# Redesigning a minibinder against a CdiI immunity protein

The target was a CdiI immunity protein domain-containing protein from Micromonosporaceae.

Target sequence: MRDTGRWRDCEPDALLARWSGFVESCIRGYKGDAEDYFNDLTARDGLERAMRESALAHFPELDDLRRAVLEIDEEFRRILRTDAFPRAPMDEWWNRGIVSYAGARLVEELSQTYGINIDLV

Starting binder sequence: MSGPPTPEDRHLLALLDRMRRREPAVGADFSATFERHYAGASPERRREIVRGFIFLVQFYESRR

The two are predicted to dock like this:
């Protein structure tokens, strides 16, 4: 049986849309809790895996993907406070930072669980 | 491709076949590069390679 839902979750346009949509929601003030936030970051992990795949290094099309991702990354970096999390398993820049502002659920959980204070919007 | 094809294997083969029909030189390059990396790879590495190629072929086709 064809697993179209699984393939759709891995498709380039789906991953780019997930990353772009997440960054847009952060710009407006992220409304979810920390679990939602870190789960949404995994779209960027998927894009990174493709960009780092050595079997694909031959293809110039990978540079087009990198440029598309970097444009979205640039928007996210503008609102990201870097190196907010000292945990060793979070070694990528998007995982180690935290948005500088968010909605109430994320703000409250960051304060209570992580001792991190960001602006409420 | 050795062993029974997985759903991911069949998906990639279909994508590469379509690419070769539409753009023979590009499809041949993608197919040859895939086979070169696939042939020498462990079972776990092969899954990564197949997924990577599915991703890149789909990205290429979306940008045509």

All structures and outcomes described here were predicted by computation, and none was measured.

## Binder helices 2 and 3

The model suggested that F30→L, R45→W and F55→Y together left affinity far below that of the starting design. Originally, binder F30 lay against target F59 and E61, binder R45 bonded to target E53 and S54, and binder F55 covered target P12, L15, A50 and L65. The variant could not be placed reliably, so its contacts offered no explanation.

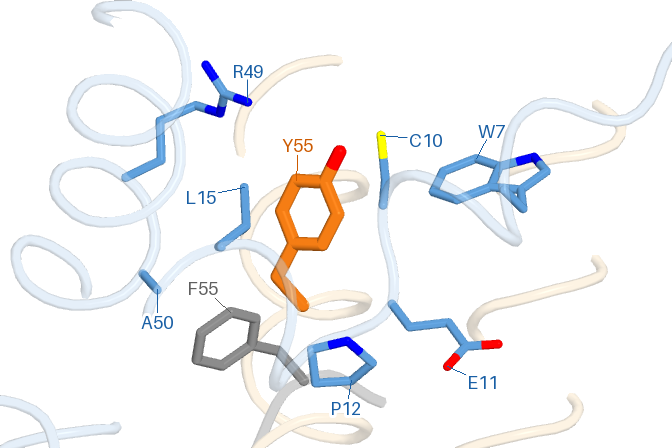
F55→Y beside target P12, L15 and A50, with the old side chain gray, the new one orange and target residues blue. In every panel, a dashed line is a polar contact in that particular model; a bond that most other predictions lack is treated as absent in the text.

After D29→T, E48→K and I49→F, the binder showed a large loss in predicted affinity. Binder D29 had hydrogen-bonded to target H58, and binder I49 had touched target A55. Reversing the charge of binder E48 might have eased repulsion from target E53, but no dependable pose emerged to show this.

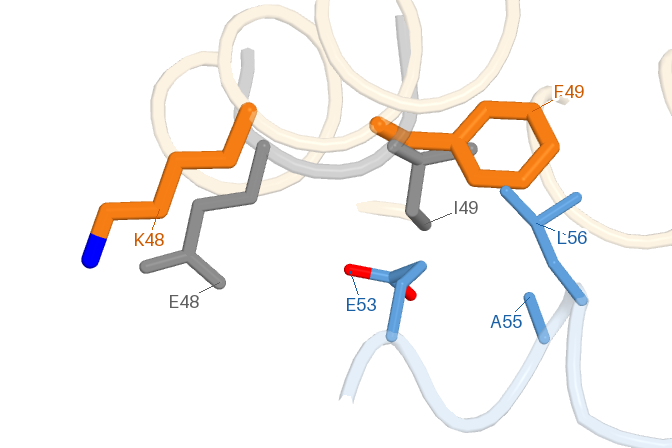
I49→F and E48→K near target E53, A55 and L56.

Combining F53→I, F59→I and Y60→F greatly hindered modelled binding. In the starting design, binder F53 met target A55, L56 and F59; binder F59 met target P12, L16, D64 and L65; and binder Y60 met target E61. Removing two aromatic rings may have cost hydrophobic packing, although the new arrangement was uncertain.

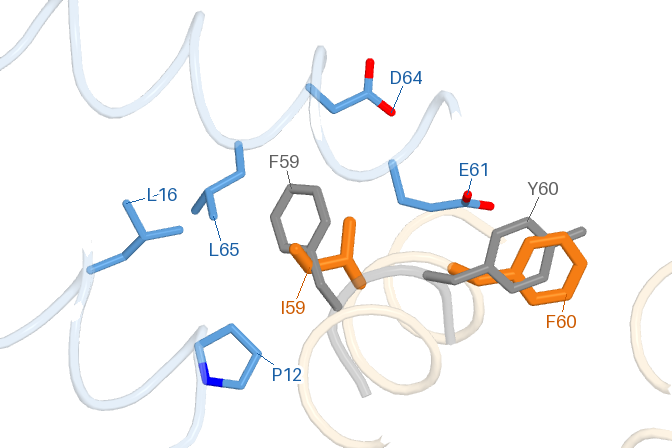
F59→I and Y60→F near target P12, L16, E61, D64 and L65.

For D29→R, Y60→H and S62→A, the computed change in binding was an increase, and this variant became the best design so far. Binder residue 29 exchanged its hydrogen bond to target H58 for a salt bridge with target E61. Binder H60 still rested on target E61, binder A62 only grazed target D13 as serine had, and binder T33 lost contact with target H58. The new charge pair was a plausible cause, though it did not arrive alone.

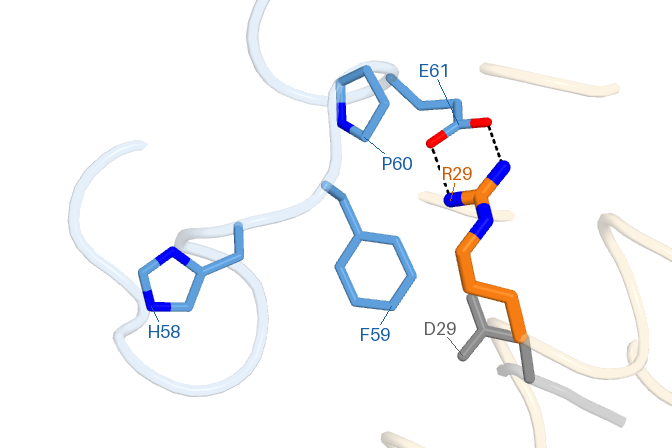
D29→R beside target H58, F59, P60 and E61.

## Helix 3 and the target's leucine patch

Once L56→R, F59→Y and R63→E were made, the predicted interaction was severely undermined. Binder L56 had nestled among target L56, F59, E61 and L62, and binder F59 against target P12, L16, D64 and L65, while binder R63 had no stable partner. The variant had no trustworthy pose, but burying arginine among mostly nonpolar residues could have been costly.

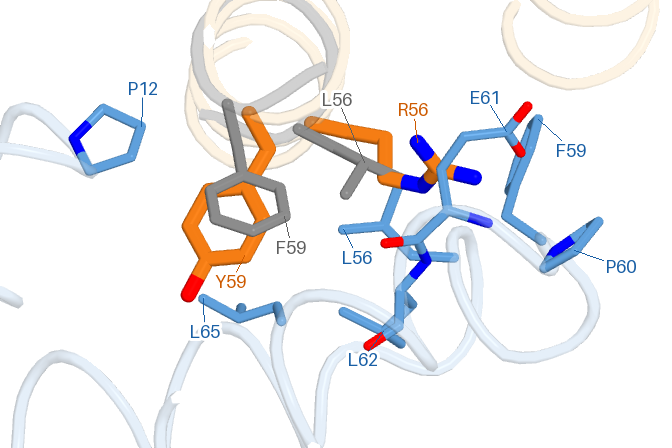
F59→Y and L56→R near target L56, F59, L62 and L65, with the variant laid onto the earlier design's pose.

With F55→I, the complex was expected to be more stable, and the substitution was carried forward. The isoleucine kept the phenylalanine's contacts with target L15 and A50 but gave up target P12 and L65. The binder shifted, bringing its L56 onto target L65 and taking its Q58 off target P12. The smaller side chain may have let helix 3 settle into a better fit.

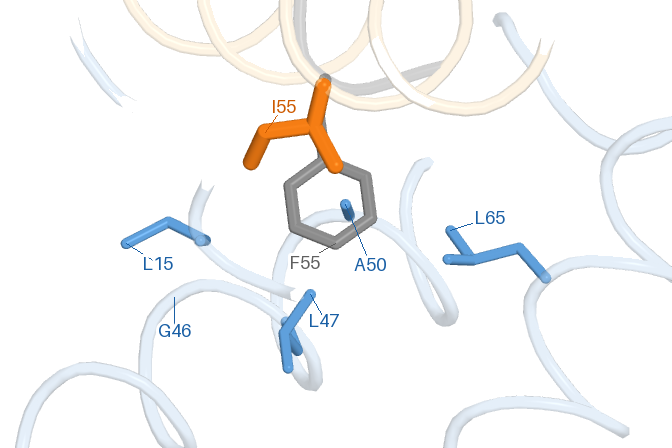
F55→I among target L15, G46, L47, A50 and L65, with the old binder laid onto the new pose.

The model indicated that I55→E, E61→N and R63→H left affinity about where it was, and they were not adopted. Binder E55 still touched target L15 and A50 and added a hydrogen bond to the backbone of that leucine. Binder residue 61 lost a backbone hydrogen bond to target R8, and binder residue 63 remained without a steady partner. Elsewhere, binder H11 bonded to target E11, and binder F53 reached target A55. These gains may only have offset the lost bond and the cost of partly burying a charge.

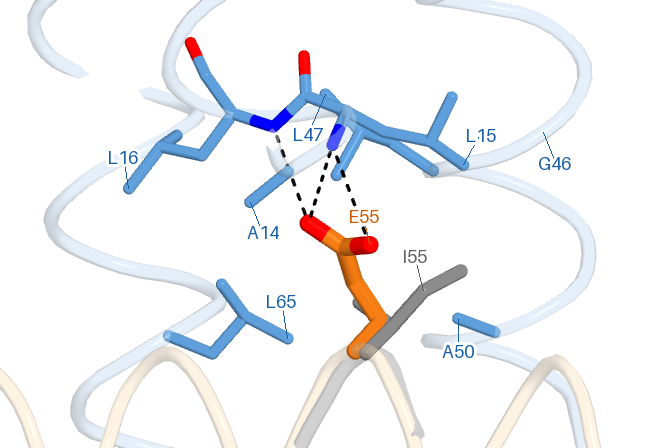
I55→E near target A14, L15, L16 and A50.

## Around target F59 and A50

After F30→V, predicted affinity fell far below that of the best design so far. The phenylalanine had spanned target F59 and E61, whereas valine reached only the former. Binder I49 also lost target A55, and binder L56 lost target L62 and L65, suggesting that the ring helped seat the neighboring helix.

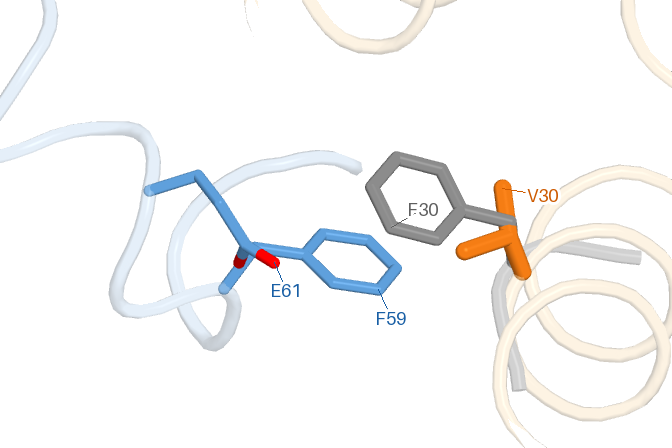
F30→V facing target F59 and E61.

For this binder, G52→A helped modelled binding and joined the best design so far. Glycine had only brushed target A50 and L56. Alanine packed against both, and against target E53, as the pose shifted. Its methyl group probably filled a small gap, and alanine also generally favors a helix more than glycine does.

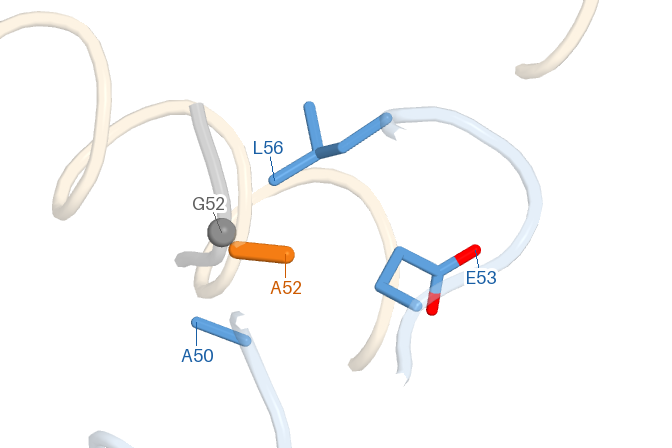
G52→A beside target A50, E53 and L56.

For F30→R, the computed change in binding was a large decrease. The arginine stayed against target F59 and formed a salt bridge with target E61, but binder R29 lost its own bridge to that glutamate. The pose moved, separating binder R45 from target S54 and binder L56 from target L65. The variant apparently gave up ring packing merely to relocate a charge pair.

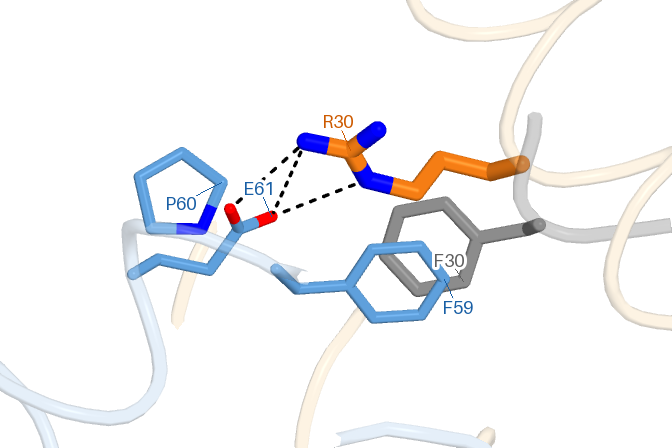
F30→R near target F59, P60 and E61.

Once F30→Y, F53→L and R63→K were made, the predicted interaction was weakened. Binder Y30 retained the phenylalanine's partners, but binder L53 kept target L56 while losing target F59. Binder R63 had by now acquired packing and a salt bridge with target D64, of which lysine kept only the bridge. Binder R51 gained a hydrogen bond to the backbone of target C10, but binder A52 and L56 left target L56, and binder R45 left target S54. Thinner packing was a likely cause, with no single substitution isolated.

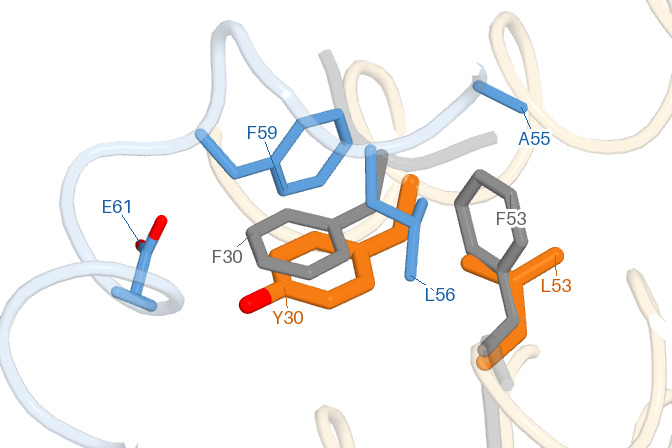
F30→Y and F53→L near target A55, L56, F59 and E61.

## The target stretch from E53 to E61

With I49→Y, the complex was expected to be far less stable. Tyrosine kept the isoleucine's contact with target A55 and added target E53, while binder T33 engaged target H58. However, binder R45, A52 and L56 lost their respective contacts with target S54, L56 and L65. The bulky ring may have disturbed the seating of helix 3.

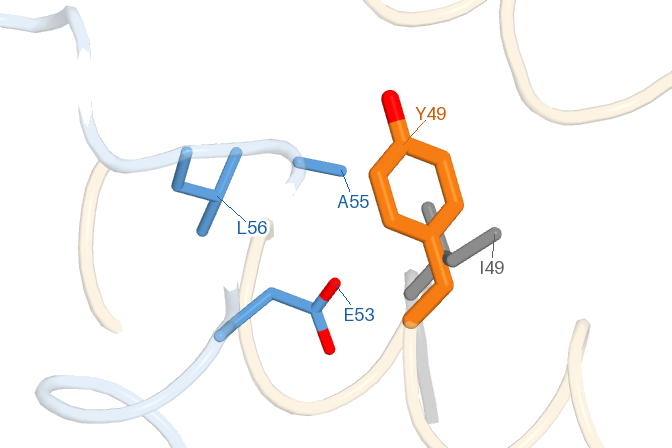
I49→Y beside target E53, A55 and L56.

The model suggested that R29→Y lowered affinity. The salt bridge to target E61 gave way to packing against target F59, and binder R45 lost its hydrogen bond to target S54. An aromatic contact seemed a poor replacement for the charge pair.

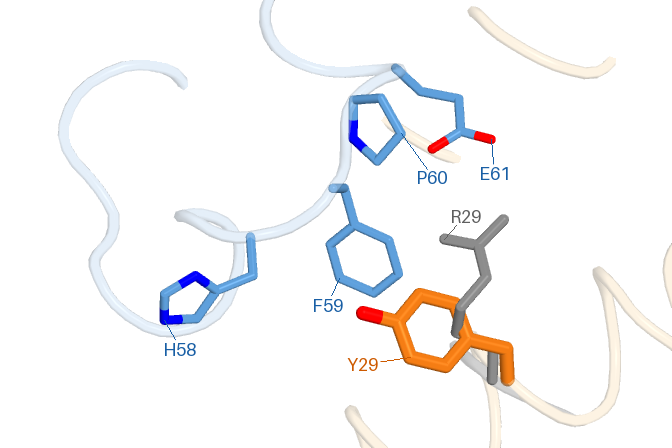
R29→Y near target H58, F59, P60 and E61.

After R29→E, F53→Y and I55→M, the binder showed a steep loss in predicted affinity. Binder E29 lost the bridge to target E61, whose charge it now shared, and only skimmed target F59. Binder Y53 added packing and a hydrogen bond to the backbone of target A55, while binder M55 traded target L15 for L65. Binder R63 also let go of target D64. The lost salt bridges may have outweighed the additions.

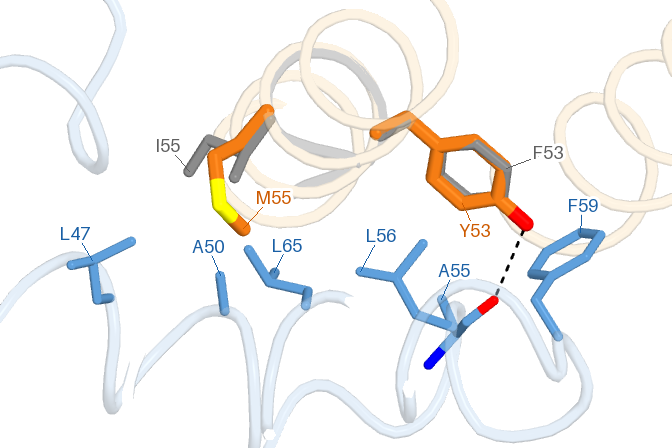
I55→M and F53→Y near target A50, A55, F59 and L65, with the old binder laid onto the new pose.

On its own, R29→L hindered modelled binding. Like tyrosine, leucine leaned on target F59 instead of pairing with target E61. No other contact changed, which strengthened the inference that the positive charge mattered here.

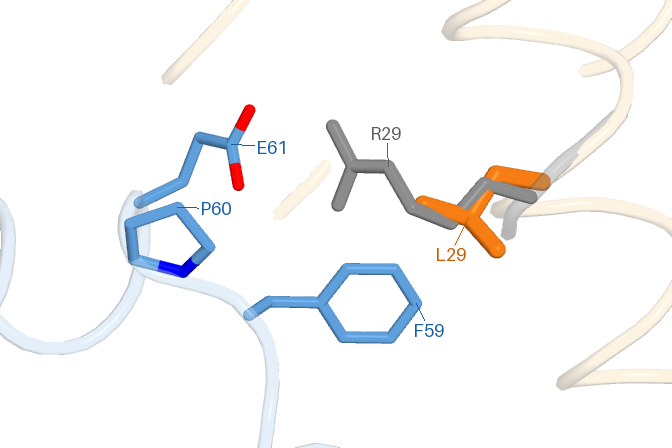
R29→L beside target F59, P60 and E61.

For T33→R, I49→V and H60→Y, computed binding decreased. Binder R33 kept the threonine's contact with target F59 and added hydrogen bonds to the backbone of target A55 and A57. Binder V49 and Y60 still touched target A55 and E61, respectively. The contacts did not account for the decline.

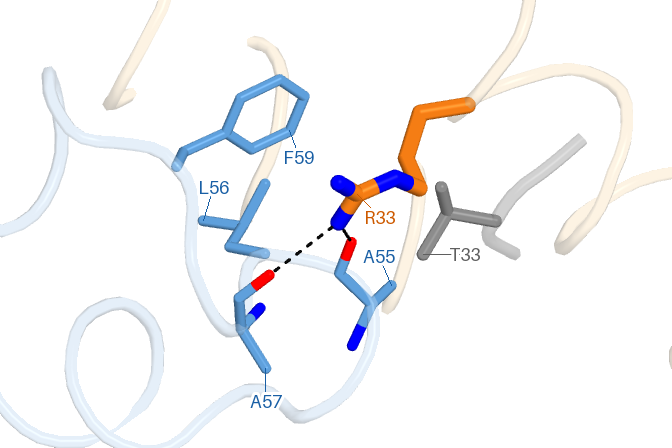
T33→R near target A55, L56, A57 and F59.

Once F30→I was made, the predicted interaction was greatly undermined. As with valine, contact with target F59 survived, contact with target E61 vanished, and binder L56 came off target L65. Hydrophobicity without the reach and flat face of a ring appeared insufficient.

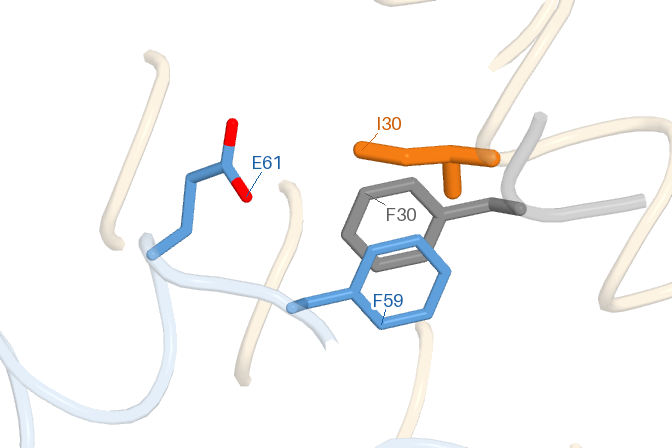
F30→I facing target F59 and E61.

## The whole interface

The best design overall carried D29→R, G52→A, F55→I, Y60→H and S62→A. It was predicted to bind far better than the starting design, with a confidently modelled interface.

Final binder sequence: MSGPPTPEDRHLLALLDRMRRREPAVGARFSATFERHYAGASPERRREIVRAFIILVQFHEARR

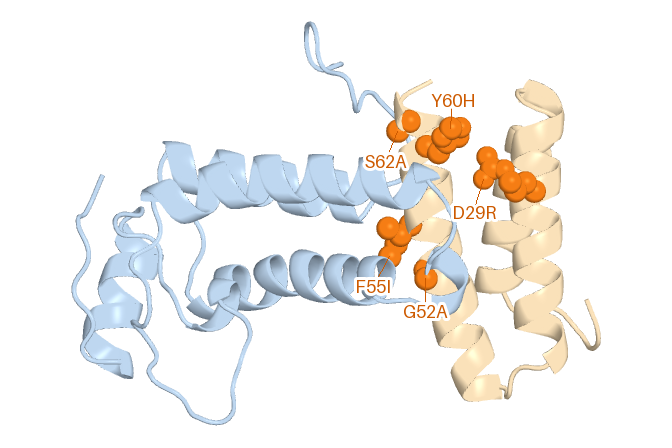
The final complex, with the target pale blue, the binder pale orange and side chains that differ from the start as orange spheres.

The predictions favored a closely fitted hydrophobic core. On the binder, this meant phenylalanine at 30 against target F59 and E61, isoleucine at 49 on target A55, alanine at 52 by target A50 and L56, and isoleucine rather than phenylalanine at 55 against target L15 and A50, although glutamate was tolerated there in one combination. Binder F53, L56 and F59 completed the core and seemed worth keeping, though they were only changed alongside other residues.

Around that core, the predictions favored positive charges facing the target's acids. The evidence was clearest for binder R29 with target E61, while binder R45 and R63 paired with target E53 and D64. They disfavored aliphatic or positively charged residues at binder position 30, a bulky ring at 49, and the loss of arginine at 29. New local contacts tended not to pay when helix 3 lost its packing on target L56 and L65.